The target is NirD, the small subunit of nitrite reductase, from Actinomycetes. Its binding site combines a patch of beta strands with neighbouring loops, mixing hydrophobic and charged side chains. The binder is an antibody Fv. All structures here are computed models, and the binding outcomes are predictions from them, not measurements.

Target sequence: MSSTVVCRLDQLTPNLGAAALLENDRQIALFRLQSGESETVYAVDNVDPYTGVGVLSRGIVGEHDGRPVVASPLLKQKFYLDTGESLQGDEKSLATYTVGIDDGNVVISE

Starting design: VH: QITLKESGPTLVKPTQTLTLTCTVSGFSHPFDPDHWIRQPPGKALEWLGVIGYLDAKGYNAAFMSRLTITKDNSKNQVVLTMNNMDPVDTATYYCARDAEFTTALVYWGQGTLVTVSS VL: DIQMTQSPSSLSASVGDRVTITCKASQDVRFFLAWYQQKPGKAPKLLIYDATKRHTGVPDRFSGSGYGTDFTFTISSLQPEDIATYFCQQEVSFPYTFGQGTKLEIK

Predicted complex (target, then binder):
């Protein structure tokens, strides 16, 4: 499994997405979100699986049942950021990535 | 506050092409998709299709062969084109827009009755 | 296509009554279920989204429940202005189909 430093944490605007490219040319979307008193960075595929277009970093963040969700900007298909599961419950899910913060660096493991 | 208004012909002959325009006024999220729905007199609502950001589209397969939805962002207009109209297509046609984070139809136009007859 | 079936097709009730309308989906729609009110000659108005959530400005007497295939819409205390036809709609997959409607009248 490879590990990639993708940015500094302070380069991520809270509650907005950012795109990054991993070593295998996989596009990912990063979301820096606050949950209660803690802050979590989520990493999912940037490609909308319904359309094949890399836009999820431009998506709208919300929640469902206390879990963070991103809505694709194209037709508002929604995905859980923690698991990548489509809220429609079909096979159109996002891959998720383990995110670590190391000395202020955002590190992605695949 | 968003307002939607449908405009176009109210009478169409069988086989002709219907073109309806939905003009969107007010401020809304740039991602909010617009939908077309129709309601034949005394009958259930029928969802026709949706157009969203970057011209992403979804159509009801029952109408897909003769239905086109397009956008003109410079005029804030969404256009429905339906070919080969038939008397069974007589209905009130609505445009509607879903809300920020839901696909439920929050904003509706007043609707326009289109009659298809000789 | 996912078929949405409402029950009853029509009903009459008195002011102050509790009214219940059901909607059944032919396939699992999870929570992607909305309820609309349509008064004669008017466009539909959204009341409930995501099966249970009241849209902004909708009175507390309107509520929704259910998940999956079986959904219920309730008016806790019927008011004279609630005379309308009520529709459910699924939004899980295209086409976003509507129920056939329930016509509500006041006795």
């Amino acid at each position: 499994m490879s590990s990639t430093v993708v940015c500094r944490l302070d380069q991520l605007t809270p509650n907005l997405g950012a795109a990054a490219l991993l070593e295998n040319d996989r596009q990912i979307a990063l979301f820096r979100l606050q949950s209660g008193e803690s802050e979590t960075v989520y990493a999912v595929d940037n490609v909308d699986p319904y359309t094949g277009v890399g836009v999820l970093s431009r998506g709208i963040v919300g929640e469902h049942d206390g879990r963070p969700v991103v809505a694709s900007p194209l037709l508002k298909q929604k995905f859980y950021l923690d698991t990548g599961e489509s809220l429609q419950g079909d096979e159109k899910s996002l891959a998720t990535y383990t995110v670590g913060i190391d000395d202020g660096n955002v590190v992605i493991s695949e | 506050q968003i307002t939607l208004k449908e405009s176009g012909p109210t009478l169409v002959k069988p086989t002709q092409t219907l073109t309806l325009t939905c003009t969107v006024s007010g401020f809304s999220h740039p991602f909010d998709p617009d939908h077309w729905i129709r309601q034949p007199p005394g009958k259930a609502l029928e969802w026709l299709g949706v157009i969203g950001y970057l011209d992403a589209k979804g159509y009801n397969a029952a109408f897909m062969s003769r239905l086109t939805i397009t956008k003109d962002n410079s005029k804030n207009q969404v256009v429905l084109t339906m070919n080969n109209m038939d008397p069974v297509d007589t209905a009130t046609y609505y445009c509607a827009r879903d809300a920020e984070f839901t696909t439920a139809l929050v904003y509706w136009g007043q609707g326009t009755l289109v009659t298809v007859s000789s | 296509d996912i078929q949405m079936t409402q029950s009853p097709s029509s009903l009459s009730a008195s002011v102050g009554d509790r009214v219940t309308i059901t909607c059944k989906a032919s396939q699992d729609v999870r929570f992607f279920l909305a309820w609309y009110q349509q008064k004669p000659g008017k466009a539909p108005k959204l009341l409930i989204y995501d099966a249970t959530k009241r849209h902004t400005g909708v009175p507390d007497r309107f509520s929704g429940s259910g998940y999956g295939t079986d959904f219920t819409f309730t008016i806790s205390s019927l008011q004279p202005e609630d005379i309308a036809t009520y529709f459910c709609q699924q939004e899980v997959s295209f086409p976003y189909t509507f129920g056939q409607g329930t016509k509500l009248e006041i006795k």

Numbering runs sequentially along each chain. Binder residues are labelled VH or VL, and unlabelled residues belong to NirD.

## Mutant 1: VH 29, 99 and 100

VH takes three substitutions: H to E at position 29, A to K at position 99 and E to G at position 100. The histidine has no lasting contact, the alanine grazes K76, and the glutamate's backbone hydrogen-bonds to K76.

With this variant, binding is expected to increase over the start, making it the running best. The contacts stay the same. A backbone bond needs no side chain, so glycine can serve, but the contacts neither explain the gain nor single out a substitution.

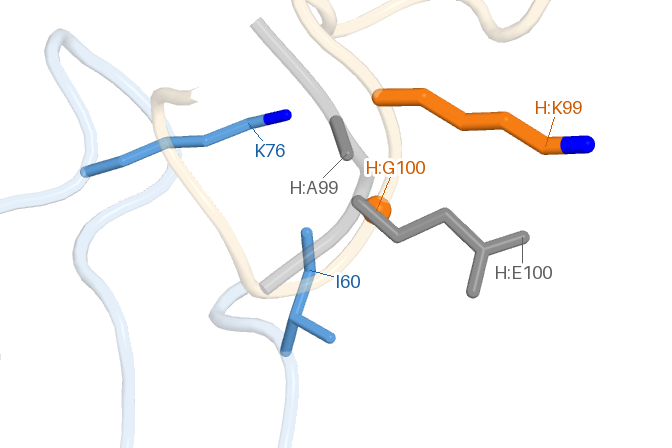
VH E to G at position 100 and A to K at position 99 near I60 and K76, with old side chains gray, new ones orange and target residues blue. Throughout, dashed lines are the polar contacts of just the one model drawn; the discussion ignores those that don't recur across predictions.

## Mutant 2: VH 32, 52 and 100

VH changes D to Q at position 32, G to W at position 52 and G to V at position 100. The aspartate forms a salt bridge with K76, VH G52 brushes L74 and L75, and VH G100 bonds to K76.

The binder is predicted to bind far less avidly than the running best. No reliable pose emerges, so lost charge and crowding at the former glycines are only possible causes.

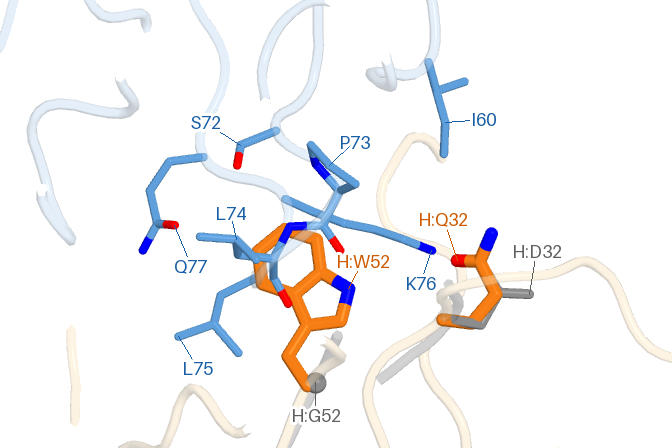
VH G to W at position 52 and D to Q at position 32, laid onto the earlier pose near L74, L75 and K76.

## Mutant 3: VH 31

F to Y at position 31 adds a hydroxyl to a VH ring resting on P73. If it were made, binding would be expected to stay about the same, so phenylalanine is kept. Tyrosine makes no stable contact, suggesting that this packing contributes little.

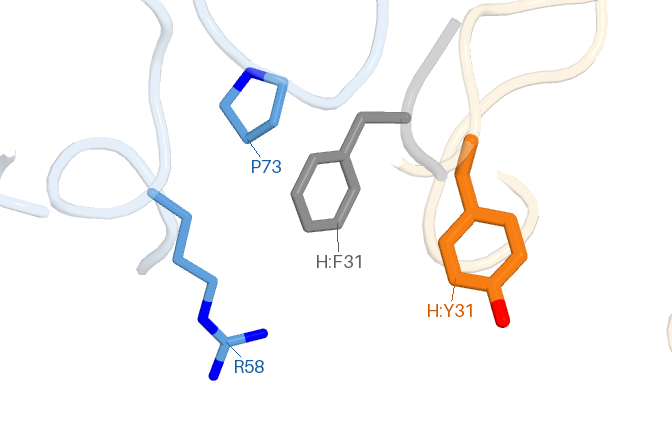
VH F to Y at position 31, beside R58 and P73.

## Mutant 4: VH 33

P to L at position 33 replaces a VH proline lying against L75 and K76. Introducing it raises predicted affinity, and it joins the running best.

Leucine touches the same pair, while the VH T102 backbone gains a hydrogen bond to K76 and VH V50 leaves L75. Leucine may fill the space better, or removing proline may let the loops settle.

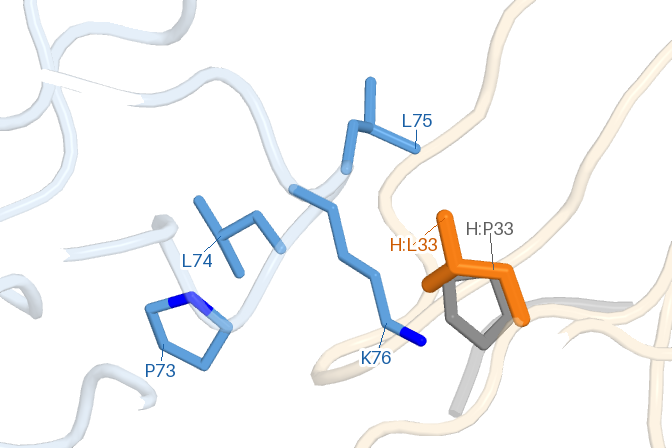
VH P to L at position 33, beside L75 and K76.

## Mutant 5: VH 54, VL 32 and 92

VH L to I at position 54 accompanies VL F to T at position 32 and V to H at position 92. The leucine contacts L74, the phenylalanine K78, L87 and Q88, and the valine Q88.

Binding is expected to fall far below the running best. Histidine bonds to the L87 and Q88 backbones, but isoleucine only skims L74, threonine loses contact, and VH D32 loses its salt bridge. The new polar contacts apparently cannot cover those losses.

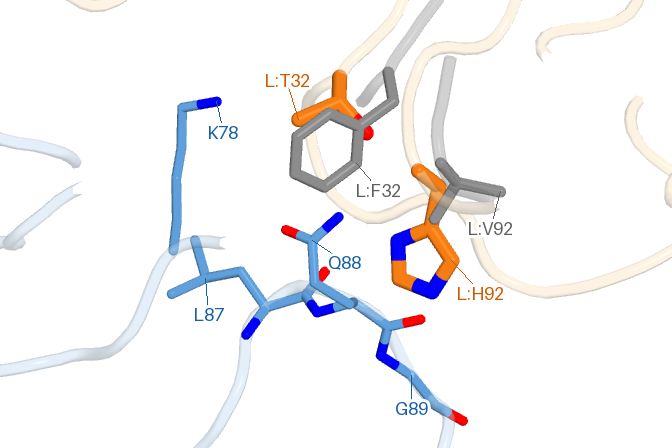
VL V to H at position 92 and F to T at position 32, near K78, L87 and Q88.

## Mutant 6: VH 33 and 101

VH changes L to F at position 33, against L75 and K76, and F to H at position 101, whose ring covers I60, V61, G62, V69, A71 and K78.

This binder is predicted to bind much less avidly. It cannot be placed with confidence. Polar histidine plausibly suits that largely hydrophobic strand surface poorly, though bulk at VH 33 could also contribute.

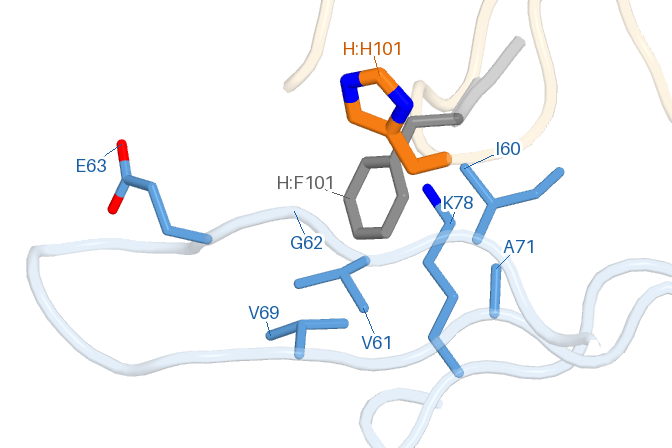
VH F to H at position 101, with I60, V69, A71 and K78.

## Mutant 7: VH 33 and 98

VH L to F at position 33 now comes with D to E at position 98. Both old residues touch K76, the aspartate through a salt bridge.

If these were made, binding would be expected to suffer. Phenylalanine also reaches P73 and L74, and glutamate keeps its bridge, but the one from VH D32 disappears. The larger side chains may disturb the fit around K76.

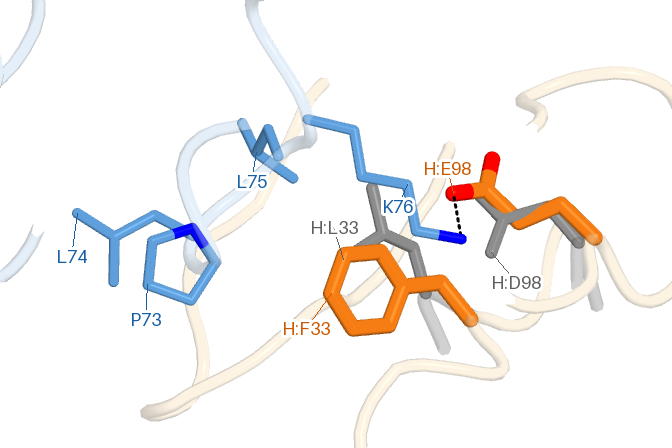
VH L to F at position 33 and D to E at position 98, beside P73 through K76.

## Mutant 8: VH 52 and VL 94

VH G to M at position 52 pairs with VL F to W at position 94. The glycine lightly touches L74 and L75, and the phenylalanine leans on L75.

Introducing both sharply lowers predicted affinity. Methionine meets L74 and tryptophan L75, but VH D32 loses its bridge and VH Y53 lets go of R58 and P73. Added bulk may displace these neighbours.

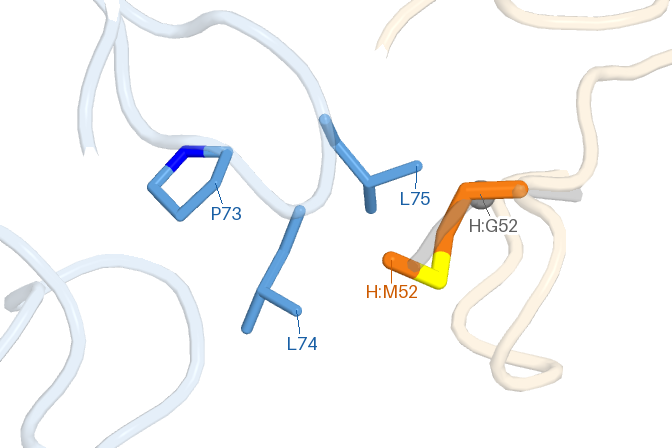
VH G to M at position 52, beside P73, L74 and L75.

## Mutant 9: VL 32

F to P at position 32 removes a VL aromatic ring touching K78, L87 and Q88. Binding is expected to stay level, and the running best stands. Proline retains only L87, while new packing by VL R30 on L87 and VL Y67 on H64 may compensate.

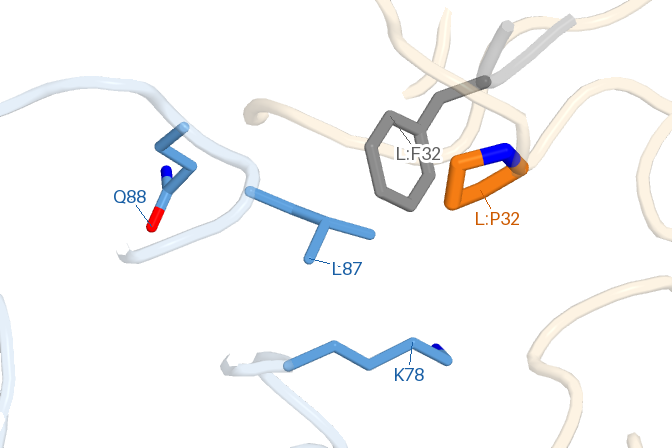
VL F to P at position 32, near K78, L87 and Q88.

## Mutant 10: VH 34

D to S at position 34 removes a VH charge with no persistent target contact. The binder is predicted to bind much as before, and aspartate is kept. Serine also finds no partner, which probably explains the indifference.

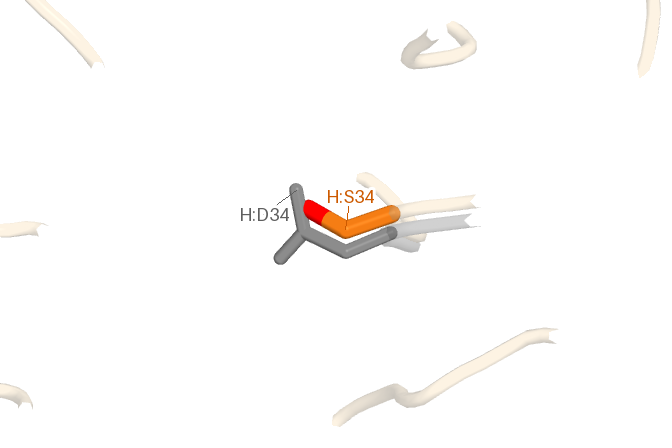
VH D to S at position 34, with no target residue close enough to draw.

## Mutant 11: VH 101 and VL 32

VH F to Y at position 101 alters the ring covering the strands, and VL F to S at position 32 removes the one on K78, L87 and Q88.

Making both leaves modelled binding essentially untouched, and neither is adopted. Tyrosine keeps much of the packing and hydrogen-bonds to the E63 backbone, while serine hardly reaches L87. A six-membered ring may be what counts at VH 101, though opposing effects could cancel.

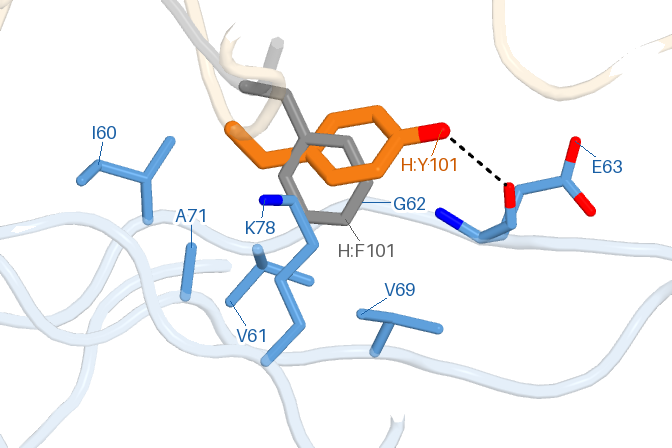
VH F to Y at position 101, with I60, E63, V69 and K78.

## Mutant 12: VL 92

V to Q at position 92 replaces a VL residue that meets Q88 through packing and a backbone hydrogen bond. Predicted affinity holds steady, so valine remains. Glutamine also lies against Q88 and bonds to its backbone, apparently an even trade.

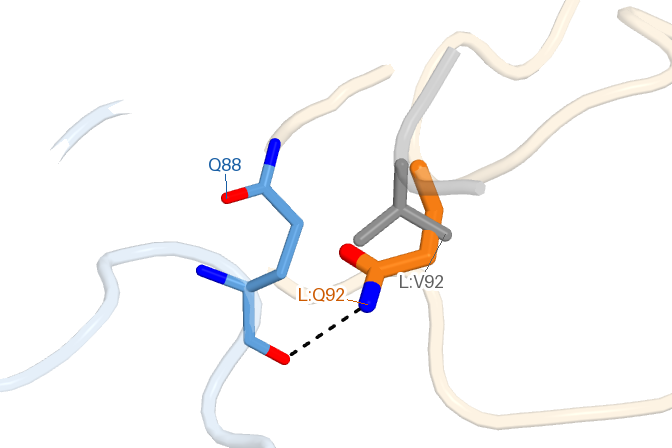
VL V to Q at position 92, beside Q88.

## Mutant 13: VH 31, 53 and 100

VH changes F to V at position 31, Y to F at position 53 and G to Y at position 100. The old phenylalanine touches P73, the tyrosine contacts P73 and L74 and hydrogen-bonds to R58, and the glycine bonds to K76.

Binding is expected to decrease relative to the running best. VH V31 and VH Y100 reach I60, but VH F53 lacks the hydroxyl for bonding to R58, and the VH D32 bridge breaks. These polar losses may outweigh the new packing.

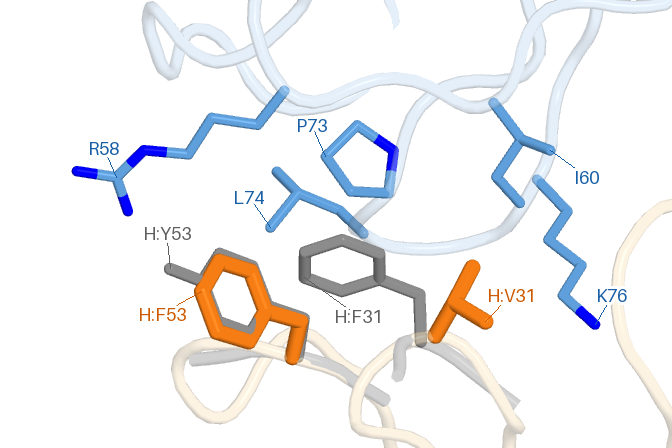
VH Y to F at position 53 and F to V at position 31, near R58, I60 and P73.

## Mutant 14: VH 58 and VL 91

VH G to E at position 58 comes with VL E to D at position 91. The old residues just graze L75 and Q88, respectively.

With both, the binder is predicted to bind more avidly, and it becomes the running best. VH E58 still only grazes L75 and VL D91 has no regular partner, so the contacts leave this gain unexplained.

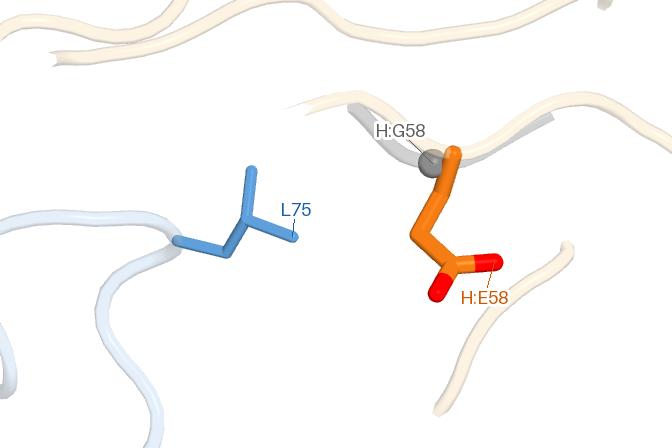
VH G to E at position 58, near L75.

## Mutant 15: VH 98

D to L at position 98 swaps a VH salt-bridge partner of K76 for a similarly sized hydrophobic residue. Binding is predicted to be severely compromised, so aspartate stays.

Leucine still touches K76 but cannot balance its charge, and the lysine's bonds to VH D32 and VH T102 vanish too. The aspartate seems to hold a whole network together.

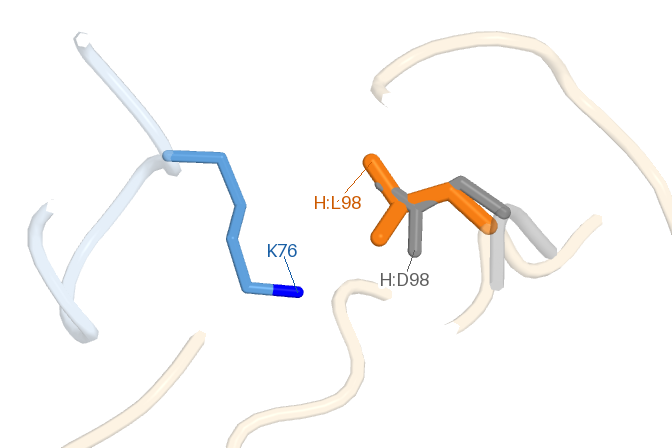
VH D to L at position 98, beside K76.

## What the predictions favor

The best design is mutant 14, which also carries the substitutions of mutants 1 and 4. Its interface is confidently modelled, and it is predicted to bind far better than the start.

Final design: VH: QITLKESGPTLVKPTQTLTLTCTVSGFSEPFDLDHWIRQPPGKALEWLGVIGYLDAKEYNAAFMSRLTITKDNSKNQVVLTMNNMDPVDTATYYCARDKGFTTALVYWGQGTLVTVSS VL: DIQMTQSPSSLSASVGDRVTITCKASQDVRFFLAWYQQKPGKAPKLLIYDATKRHTGVPDRFSGSGYGTDFTFTISSLQPEDIATYFCQQDVSFPYTFGQGTKLEIK

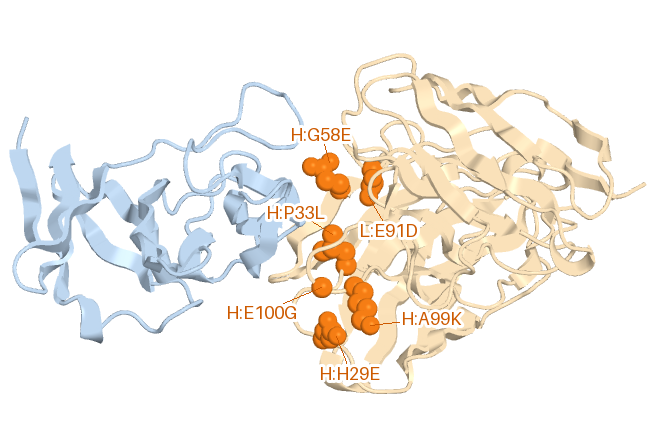
The final complex, with NirD pale blue, the binder pale orange and side chains that differ from the start as orange spheres.

Above all, the predictions favor surrounding K76 with aspartates at VH 32 and 98 and backbone hydrogen bonds from VH 100 and 102. Every mutant with weaker predicted binding and a usable pose loses the VH D32 bridge.

Around that centre, they favor leucine at VH 33, phenylalanine or perhaps tyrosine at VH 101 over the strands, and hydrophobic cover for P73 through L75 from VH Y53, VH L54 and VL F94. VL 32 and 92, near L87 and Q88, are more forgiving.

The predictions argue against removing the charge at VH 98. They also suggest avoiding bulk at VH 52 and 100 and phenylalanine at VH 33, although those warnings rest on combined substitutions.